The surface this antibody Fv covered, on an ABM domain-containing protein from Actinomycetota, ran from a helical flank onto the neighbouring strands. It was largely nonpolar, with charged side chains around it.

Target: MGESVALPVMSRIARYGKLVAHEGRGAELAELLLTAAAGLEGEPGCELYLVNRQADAPDTIWVTELWRDQDALDAVLETIKGSPETAAAMKLVEAAEMIELDPLGGKGPTPRVA

Starting Fv: VH: QVQLQESGPGLVKPSETLSLTCTVSGFSIKNSNLHWVRQAPGKGLEWLGVIWFLGYAKYNTPFTSRLTISVDTSKNQFSLKLSSVTAADTAVYYCARTTDFALQHWGQGTLVTVSS VL: EIVLTQSPDFQSVTPKEKVTITCRASQSVGSNLHWYQQKPDQSPKLLIKHASTLQSGIPSRFSGSGSGTDFTLTINSLEAEDAATYYCQQSKKLPLTFGQGTKLEIK

Structure prediction before any mutation:
């Protein structure tokens, strides 16, 4: 049995995206991000894509992401790079930051198939 | 350990293009917001622009027609090109990286002089 | 464009004294205001982010306060190594802008 081969398994990738829309454009940015999230329903490498509005800052939108591995993330990023949908979203953005995270576990979505 | 280092010619002739490269290490360039800031001798800090993940850039208004910021993730580099330079573009040029929207990490800076 | 105006432009100070530097924004930036120290021939160093969050490795004699349009950097008990130029910078709105700087010198 090959279980003695302790090679690195590609780690799940977790990210927080903080997107600050231009003043008054937070709802429109959120709509675009929710459309993107709907497009990921058929993408098993994306395990979580959750869009939240910061409660005390309605133009600040947070995206919580979980990906099966780096390859799954990179594939989706390459697909959306230069797309009209991504360009439209970026026009609404005043500031953006991606925060890389090490997923440590906890209660959340299961990456199993139904 | 996060590091940023500017490189490029220290002397550029008027009307030519100023071209600088920032080489980075210790962080993922793919997920980072990378900025160029300059400082004319004896003057304050001036923000030039930022490039976000996926290669989208935003520029300070006076530079929109002359400035290009780009990234090469395979080389861990991002770059600045400023066309049609004059003596007013003489400055120390810094590359910088934000953490939580603050400019946390800075290169050492490189002086570029625009002169005949 | 959000203009940041610092006060004073220059201050000559005695060690151990308390120093206060102010930054006023032309419109509200919330808490999106950051402070940097720049010593001669060096790159800027982040001291305080988001108005009041002291950065790791920065001495506790530095503190920041304020929100909206009025911000203060305070140095409690100035040391000789604090001679530098200090800048505020806002990140609320592009273009990012800096204050004109405050130069501190030791008497």
């Amino acid at each position: 049995m090959g279980e003695s081969v302790a090679l690195p398994v590609m780690s799940r990738i977790a990210r927080y995206g903080k997107l600050v829309a231009h003043e008054g454009r937070g709802a429109e940015l959120a709509e675009l991000l929710l459309t993107a999230a709907a497009g990921l329903e058929g993408e098993p490498g994306c395990e979580l894509y959750l869009v939240n509005r910061q409660a005390d800052a309605p133009d600040t939108i947070w995206v919580t992401e979980l990906w099966r591995d780096q390859d799954a993330l990179d594939a989706v990023l390459e697909t959306i790079k230069g797309s009209p949908e991504t360009a439209a979203a970026m026009k609404l953005v005043e500031a953006a930051e991606m925060i890389e995270l090490d997923p440590l576990g906890g209660k959340g979505p299961t990456p199993r198939v139904a | 350990q996060v590091q940023l280092q500017e490189s490029g010619p220290g002397l550029v002739k008027p009307s030519e293009t100023l071209s600088l490269t920032c080489t980075v290490s210790g962080f993922s360039i793919k997920n980072s917001n990378l900025h160029w800031v300059r400082q004319a001798p004896g003057k304050g800090l001036e923000w030039l622009g930022v490039i976000w993940f996926l290669g989208y850039a935003k520029y300070n208004t006076p530079f929109t027609s002359r400035l290009t910021i780009s990234v090469d993730t395979s080389k861990n580099q991002f770059s600045l090109k400023l066309s049609s330079v004059t003596a007013a573009d003489t400055a120390v040029y810094y590359c910088a990286r934000t953490t939580d929207f603050a400019l946390q990490h800075w290169g050492q800076g490189t002086l570029v002089t625009v002169s005949s | 464009e959000i203009v940041l105006t610092q006060s004073p432009d220059f201050q000559s100070v005695t060690p151990k004294e308390k120093v206060t530097i102010t930054c006023r924004a032309s419109q509200s930036v919330g808490s999106n205001l950051h402070w940097y120290q720049q010593k001669p021939d060096q790159s800027p160093k982040l001291l305080i982010k988001h108005a009041s969050t002291l950065q790791s490795g920065i001495p506790s004699r530095f503190s920041g306060s304020g929100s909206g349009t009025d911000f203060t950097l305070t140095i409690n008990s100035l040391e000789a190594e604090d001679a530098a130029t200090y800048y505020c910078q806002q990140s609320k709105k592009l273009p990012l802008t800096f204050g004109q700087g405050t130069k501190l010198e030791i008497k």

All structures and binding outcomes here were computed, and none was measured. Numbering is sequential along each chain; antibody residues are marked VH or VL, and the rest are the target's. Each mutant was built on and compared with the template, the best design so far.

## VH Leu54 to threonine

Swapping VH leucine 54 to threonine, in CDR-H2, sent computed binding sharply down. The leucine had rested against Leu77 on a target helix, and the mutant could not be placed reliably. Threonine was probably too short and polar to maintain that hydrophobic contact, and leucine stayed.

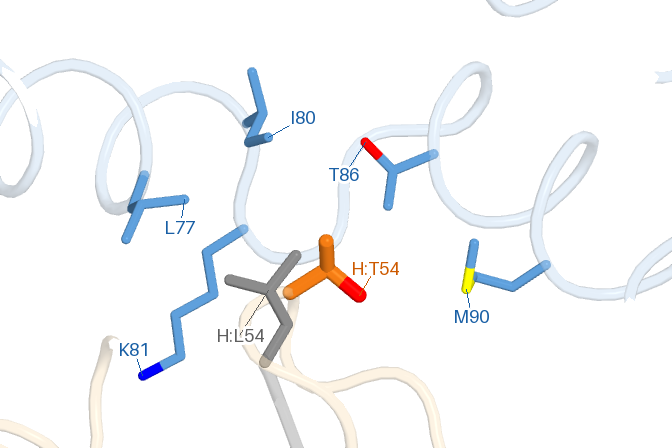
VH leucine 54 (gray, old) to threonine (orange, new), with target Leu77, Ile80 and Met90 in blue. Dashes in these pictures mark polar contacts in a single prediction; the text counts only contacts that most of the models share.

## VH Trp52 to alanine

Changing VH tryptophan 52 to alanine, also in CDR-H2, gave a far poorer predicted binder. The indole had covered Met90 and the stretch from Val93 to Ala96, and without it no convincing complex emerged. A lone methyl group presumably left too much of that patch bare. The swap was dropped.

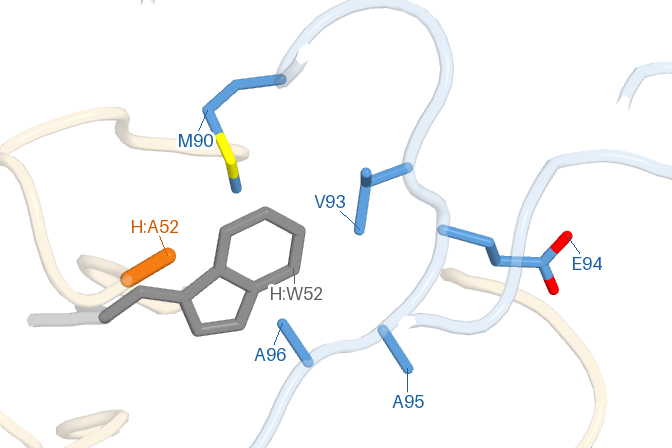
VH tryptophan 52 to alanine, beside target Met90 and Val93 to Ala96.

## VH Trp52 to phenylalanine

VH tryptophan 52 to phenylalanine left computed binding about level, so the template stood. The smaller ring kept Met90, Ala95 and Ala96 but gave up Val93 and Glu94. Elsewhere, VH Lys58 gained a hydrogen bond to the Met90 backbone, while VH Phe101 lost its backbone hydrogen bond to Glu97. The full indole appeared dispensable.

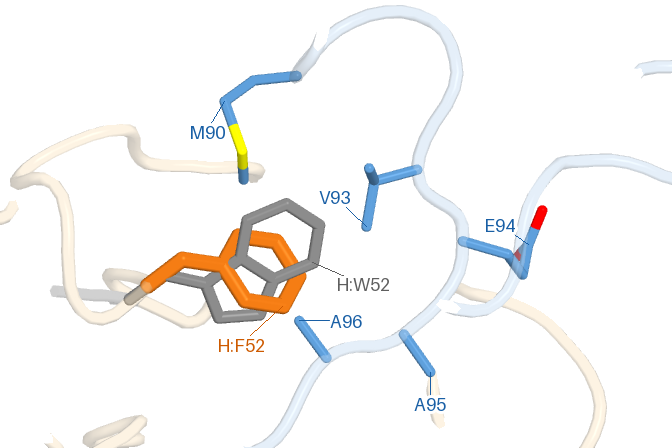
VH tryptophan 52 to phenylalanine, with target Met90, Ala95 and Ala96.

## VH Phe101 to tyrosine

In CDR-H3, VH phenylalanine 101 to tyrosine was expected to reduce affinity greatly and was discarded. The phenyl ring had lain across the strands, against Lys18, Val20, Ala95, Ala96 and Glu97. The mutant's placement was uncertain, but the added hydroxyl may have lacked room or been buried without a partner.

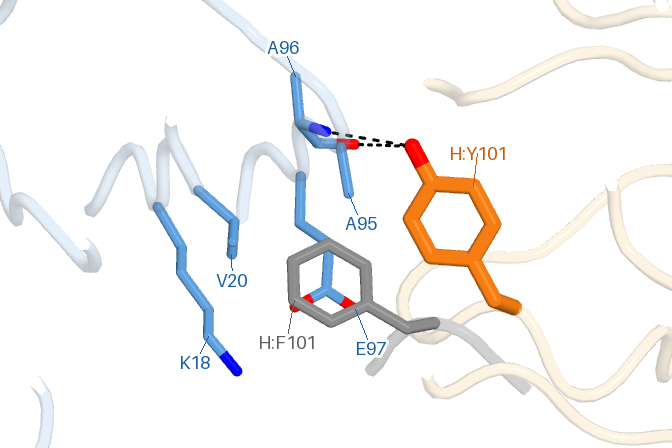
VH phenylalanine 101 to tyrosine, with target Lys18, Val20 and Ala95 to Glu97.

## VH Asn31 to aspartate

Computed binding fell steeply with VH asparagine 31 to aspartate, in CDR-H1, and asparagine was retained. Its amide had hydrogen-bonded to both Arg15 and Glu100 while touching Met98. The mutant had no dependable binding mode. Aspartate could suit the arginine, but its carboxylate donates no hydrogen bond and probably repelled Glu100.

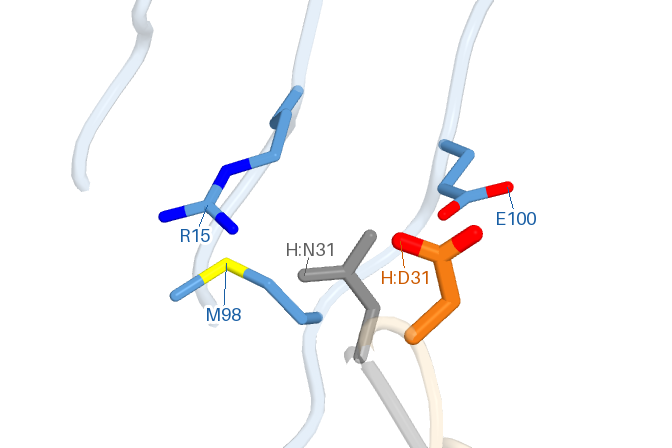
VH asparagine 31 to aspartate, overlaid on the template's pose, with target Arg15, Met98 and Glu100.

## VH Tyr56 to glutamate

The CDR-H2 swap of VH tyrosine 56 to glutamate made a much poorer predicted binder and was set aside. The ring had leaned on Thr86, Ala87 and Met90, and the mutant's fit was left unresolved. A charged group was likely a costly substitute against this mostly nonpolar helical face.

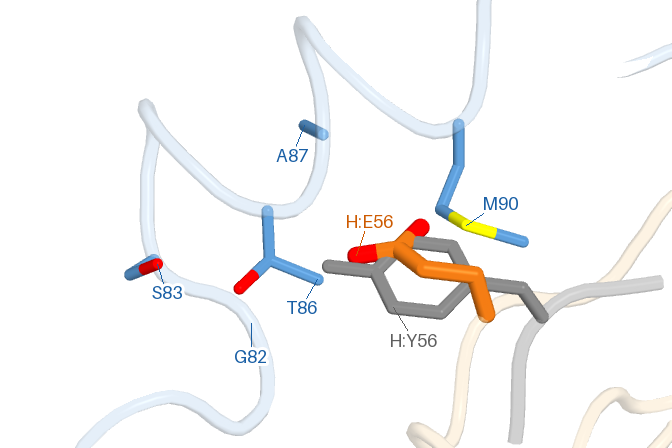
VH tyrosine 56 to glutamate, near target Thr86, Ala87 and Met90.

## VH Asn31 to isoleucine

VH asparagine 31 to isoleucine was expected to reduce affinity severely, leaving the template unchanged. No trustworthy arrangement was found. Isoleucine could not supply the side-chain hydrogen bonds to Arg15 and Glu100. Together with aspartate, it suggested that this position needed polarity without negative charge.

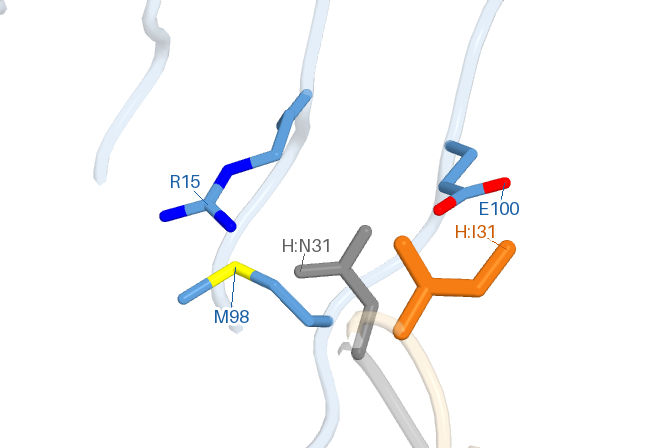
VH asparagine 31 to isoleucine, overlaid on the template's pose, with target Arg15, Met98 and Glu100.

## VL Leu94 to tryptophan

With VL leucine 94 to tryptophan, in CDR-L3, computed binding went far down, so leucine remained. It had sat against target Glu94 and hydrogen-bonded to it through its own backbone. The mutant could not be positioned with confidence; perhaps the bulky indole kept that backbone from approaching.

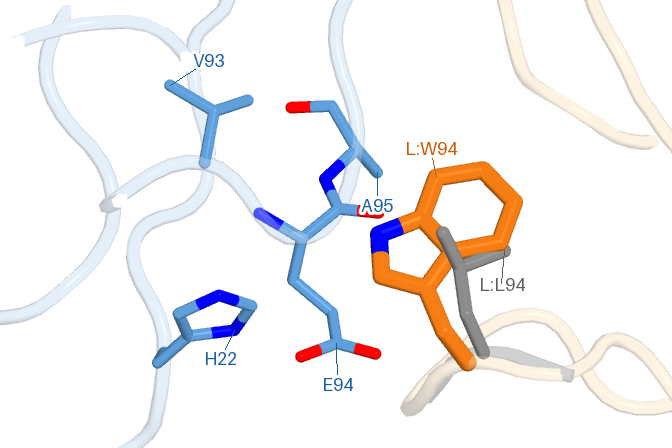
VL leucine 94 to tryptophan, overlaid on the template's pose, with target His22 and Val93 to Ala95.

## VH Leu54 to tryptophan

VH leucine 54 to tryptophan produced a far poorer predicted binder and was not kept. The contact with Leu77 gave way to an ill-defined complex. Since both a small polar residue and a large aromatic had fared badly, the site seemed to prefer a medium-sized aliphatic group.

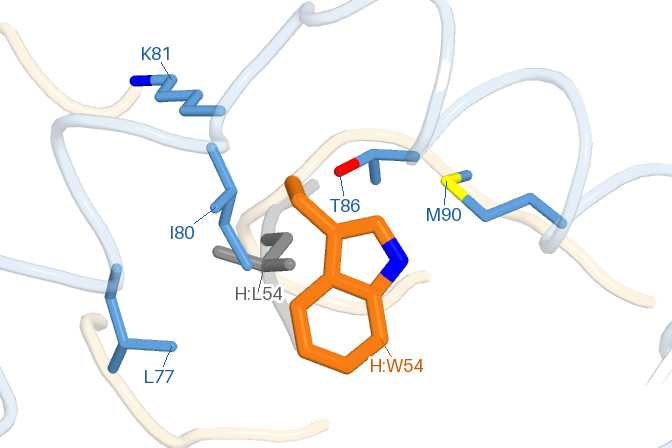
VH leucine 54 to tryptophan, with target Leu77, Ile80 and Met90.

## VH Trp52 to methionine

VH tryptophan 52 to methionine was expected to enhance affinity, and this mutant became the template. Like phenylalanine, methionine kept Met90, Ala95 and Ala96, released Val93 and Glu94, and cost VH Phe101 its backbone hydrogen bond to Glu97. Here, though, VH Leu54 also reached Ile80. A flexible nonpolar chain may have let CDR-H2 settle more closely against the helical flank.

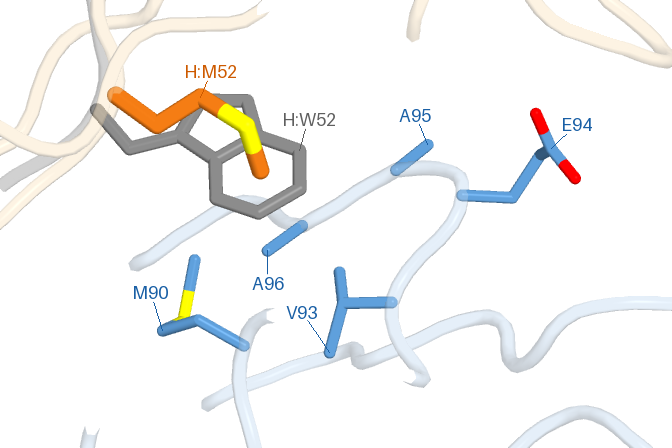
VH tryptophan 52 to methionine, with target Met90 and Val93 to Ala96.

## VH Thr99 to valine

Computed binding went up with VH threonine 99 to valine, in CDR-H3, and the swap was carried forward. Either residue only grazed Glu97, so the contacts did not explain the gain. Exchanging a hydroxyl for a methyl might have helped the loop's own packing.

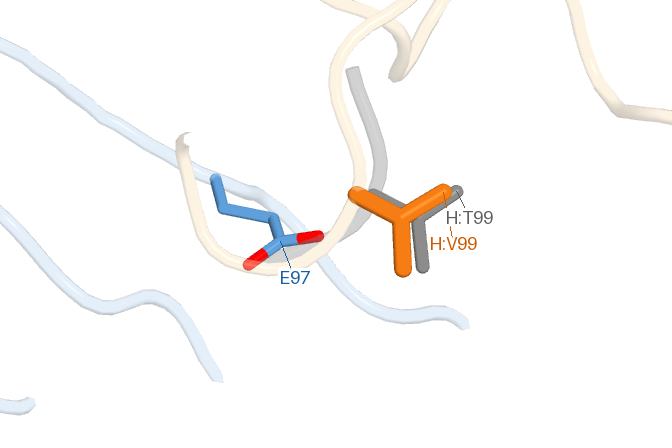
VH threonine 99 to valine, near target Glu97.

## VH Lys30 to arginine

In CDR-H1, VH lysine 30 to arginine had little effect on predicted affinity and was not adopted. The lysine had formed a salt bridge with Asp74 in the starting design but had no consistent partner in this template. Arginine restored the bridge, perhaps gaining little because water competes well for surface charges.

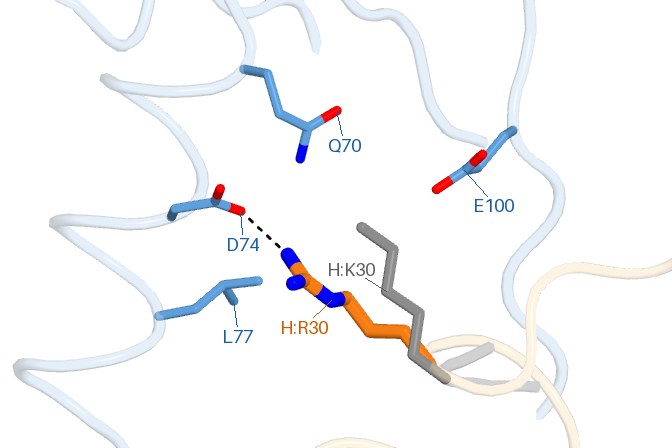
VH lysine 30 to arginine, with target Gln70, Asp74, Leu77 and Glu100.

## VH Asn33 to threonine

VH asparagine 33 to threonine, in CDR-H1, yielded a better predicted binder, which took over as the template. Both residues hydrogen-bonded to the Ala96 backbone, and VH Met52 now lost touch with Ala95 and Ala96. Those contacts did not account for the improvement, though the less flexible threonine might have made the same bond at a lower cost in mobility.

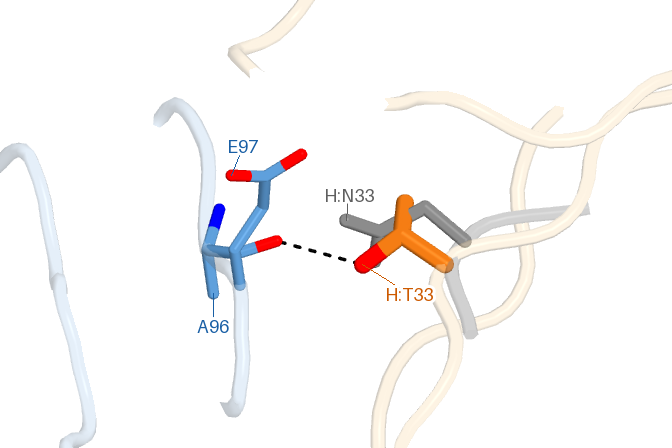
VH asparagine 33 to threonine, beside target Ala96 and Glu97.

## VH Phe53 to methionine

Computed binding hardly moved with VH phenylalanine 53 to methionine, in CDR-H2, and phenylalanine stayed. The ring had touched Leu19, Met90, Ala96 and Met98, whereas methionine reached only Met90 and Met98. Nonpolar contact with those methionines was apparently enough.

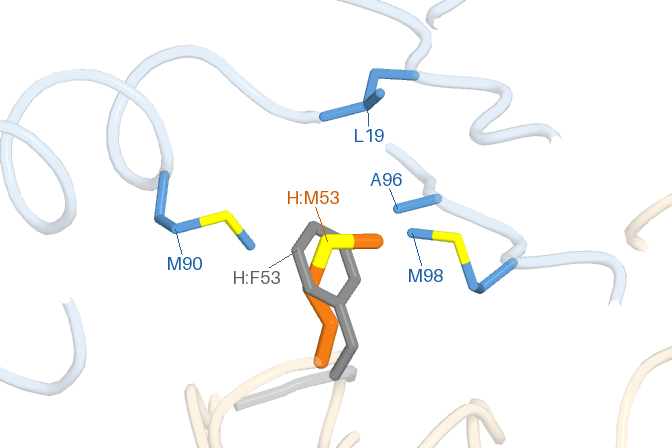
VH phenylalanine 53 to methionine, with target Leu19, Met90, Ala96 and Met98.

## VH Lys30 to arginine, revisited

Repeated on the template carrying VH Thr33, VH lysine 30 to arginine gave a comparable predicted binder, and lysine was kept. This time lysine already paired with Asp74, and arginine simply did likewise. The two cations seemed interchangeable.

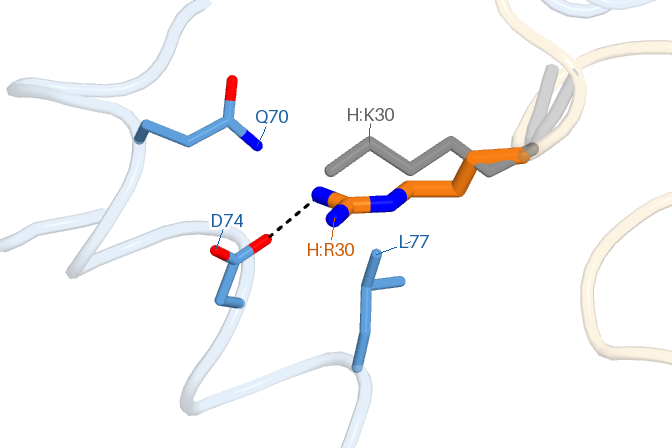
VH lysine 30 to arginine, with target Gln70, Asp74 and Leu77.

## What the predictions favored

The best design combined three VH swaps: tryptophan 52 to methionine, threonine 99 to valine and asparagine 33 to threonine. It was a far better predicted binder than the starting Fv, with a confidently modelled interface.

Final Fv: VH: QVQLQESGPGLVKPSETLSLTCTVSGFSIKNSTLHWVRQAPGKGLEWLGVIMFLGYAKYNTPFTSRLTISVDTSKNQFSLKLSSVTAADTAVYYCARTVDFALQHWGQGTLVTVSS VL: EIVLTQSPDFQSVTPKEKVTITCRASQSVGSNLHWYQQKPDQSPKLLIKHASTLQSGIPSRFSGSGSGTDFTLTINSLEAEDAATYYCQQSKKLPLTFGQGTKLEIK

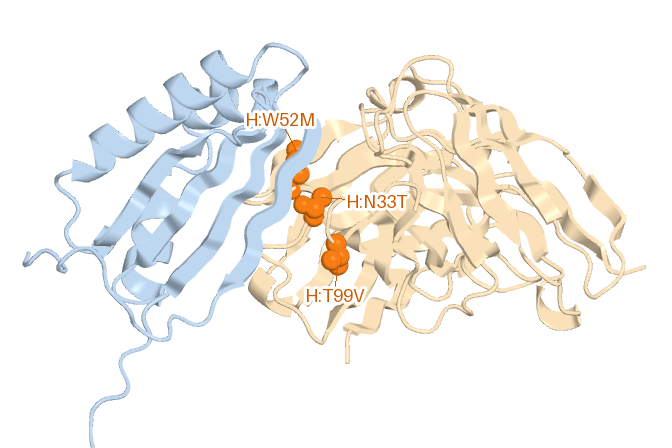
The final complex, with the target pale blue, the Fv pale orange and the changed side chains as orange spheres.

The predictions favored well-fitted nonpolar side chains over sheer bulk. Around Met90 and the helical flank, that meant methionine at VH 52, phenylalanine or methionine at VH 53, leucine at VH 54 and tyrosine at VH 56. On the strands it meant phenylalanine at VH 101, with valine preferred nearby at VH 99.

The favored polar contacts were a neutral amide at VH 31 for Arg15 and Glu100, threonine at VH 33 for the Ala96 backbone, and the backbone of VL Leu94 for target Glu94. Either lysine or arginine served at VH 30. VH Ser28, VH Lys58 and VH Asp100 also made hydrogen bonds, but their importance went untested.

The swaps to avoid, by these predictions, were alanine at VH 52, threonine or tryptophan at VH 54, tryptophan at VL 94, an added hydroxyl at VH 101, isoleucine at VH 31, and negative charge at VH 31 or VH 56.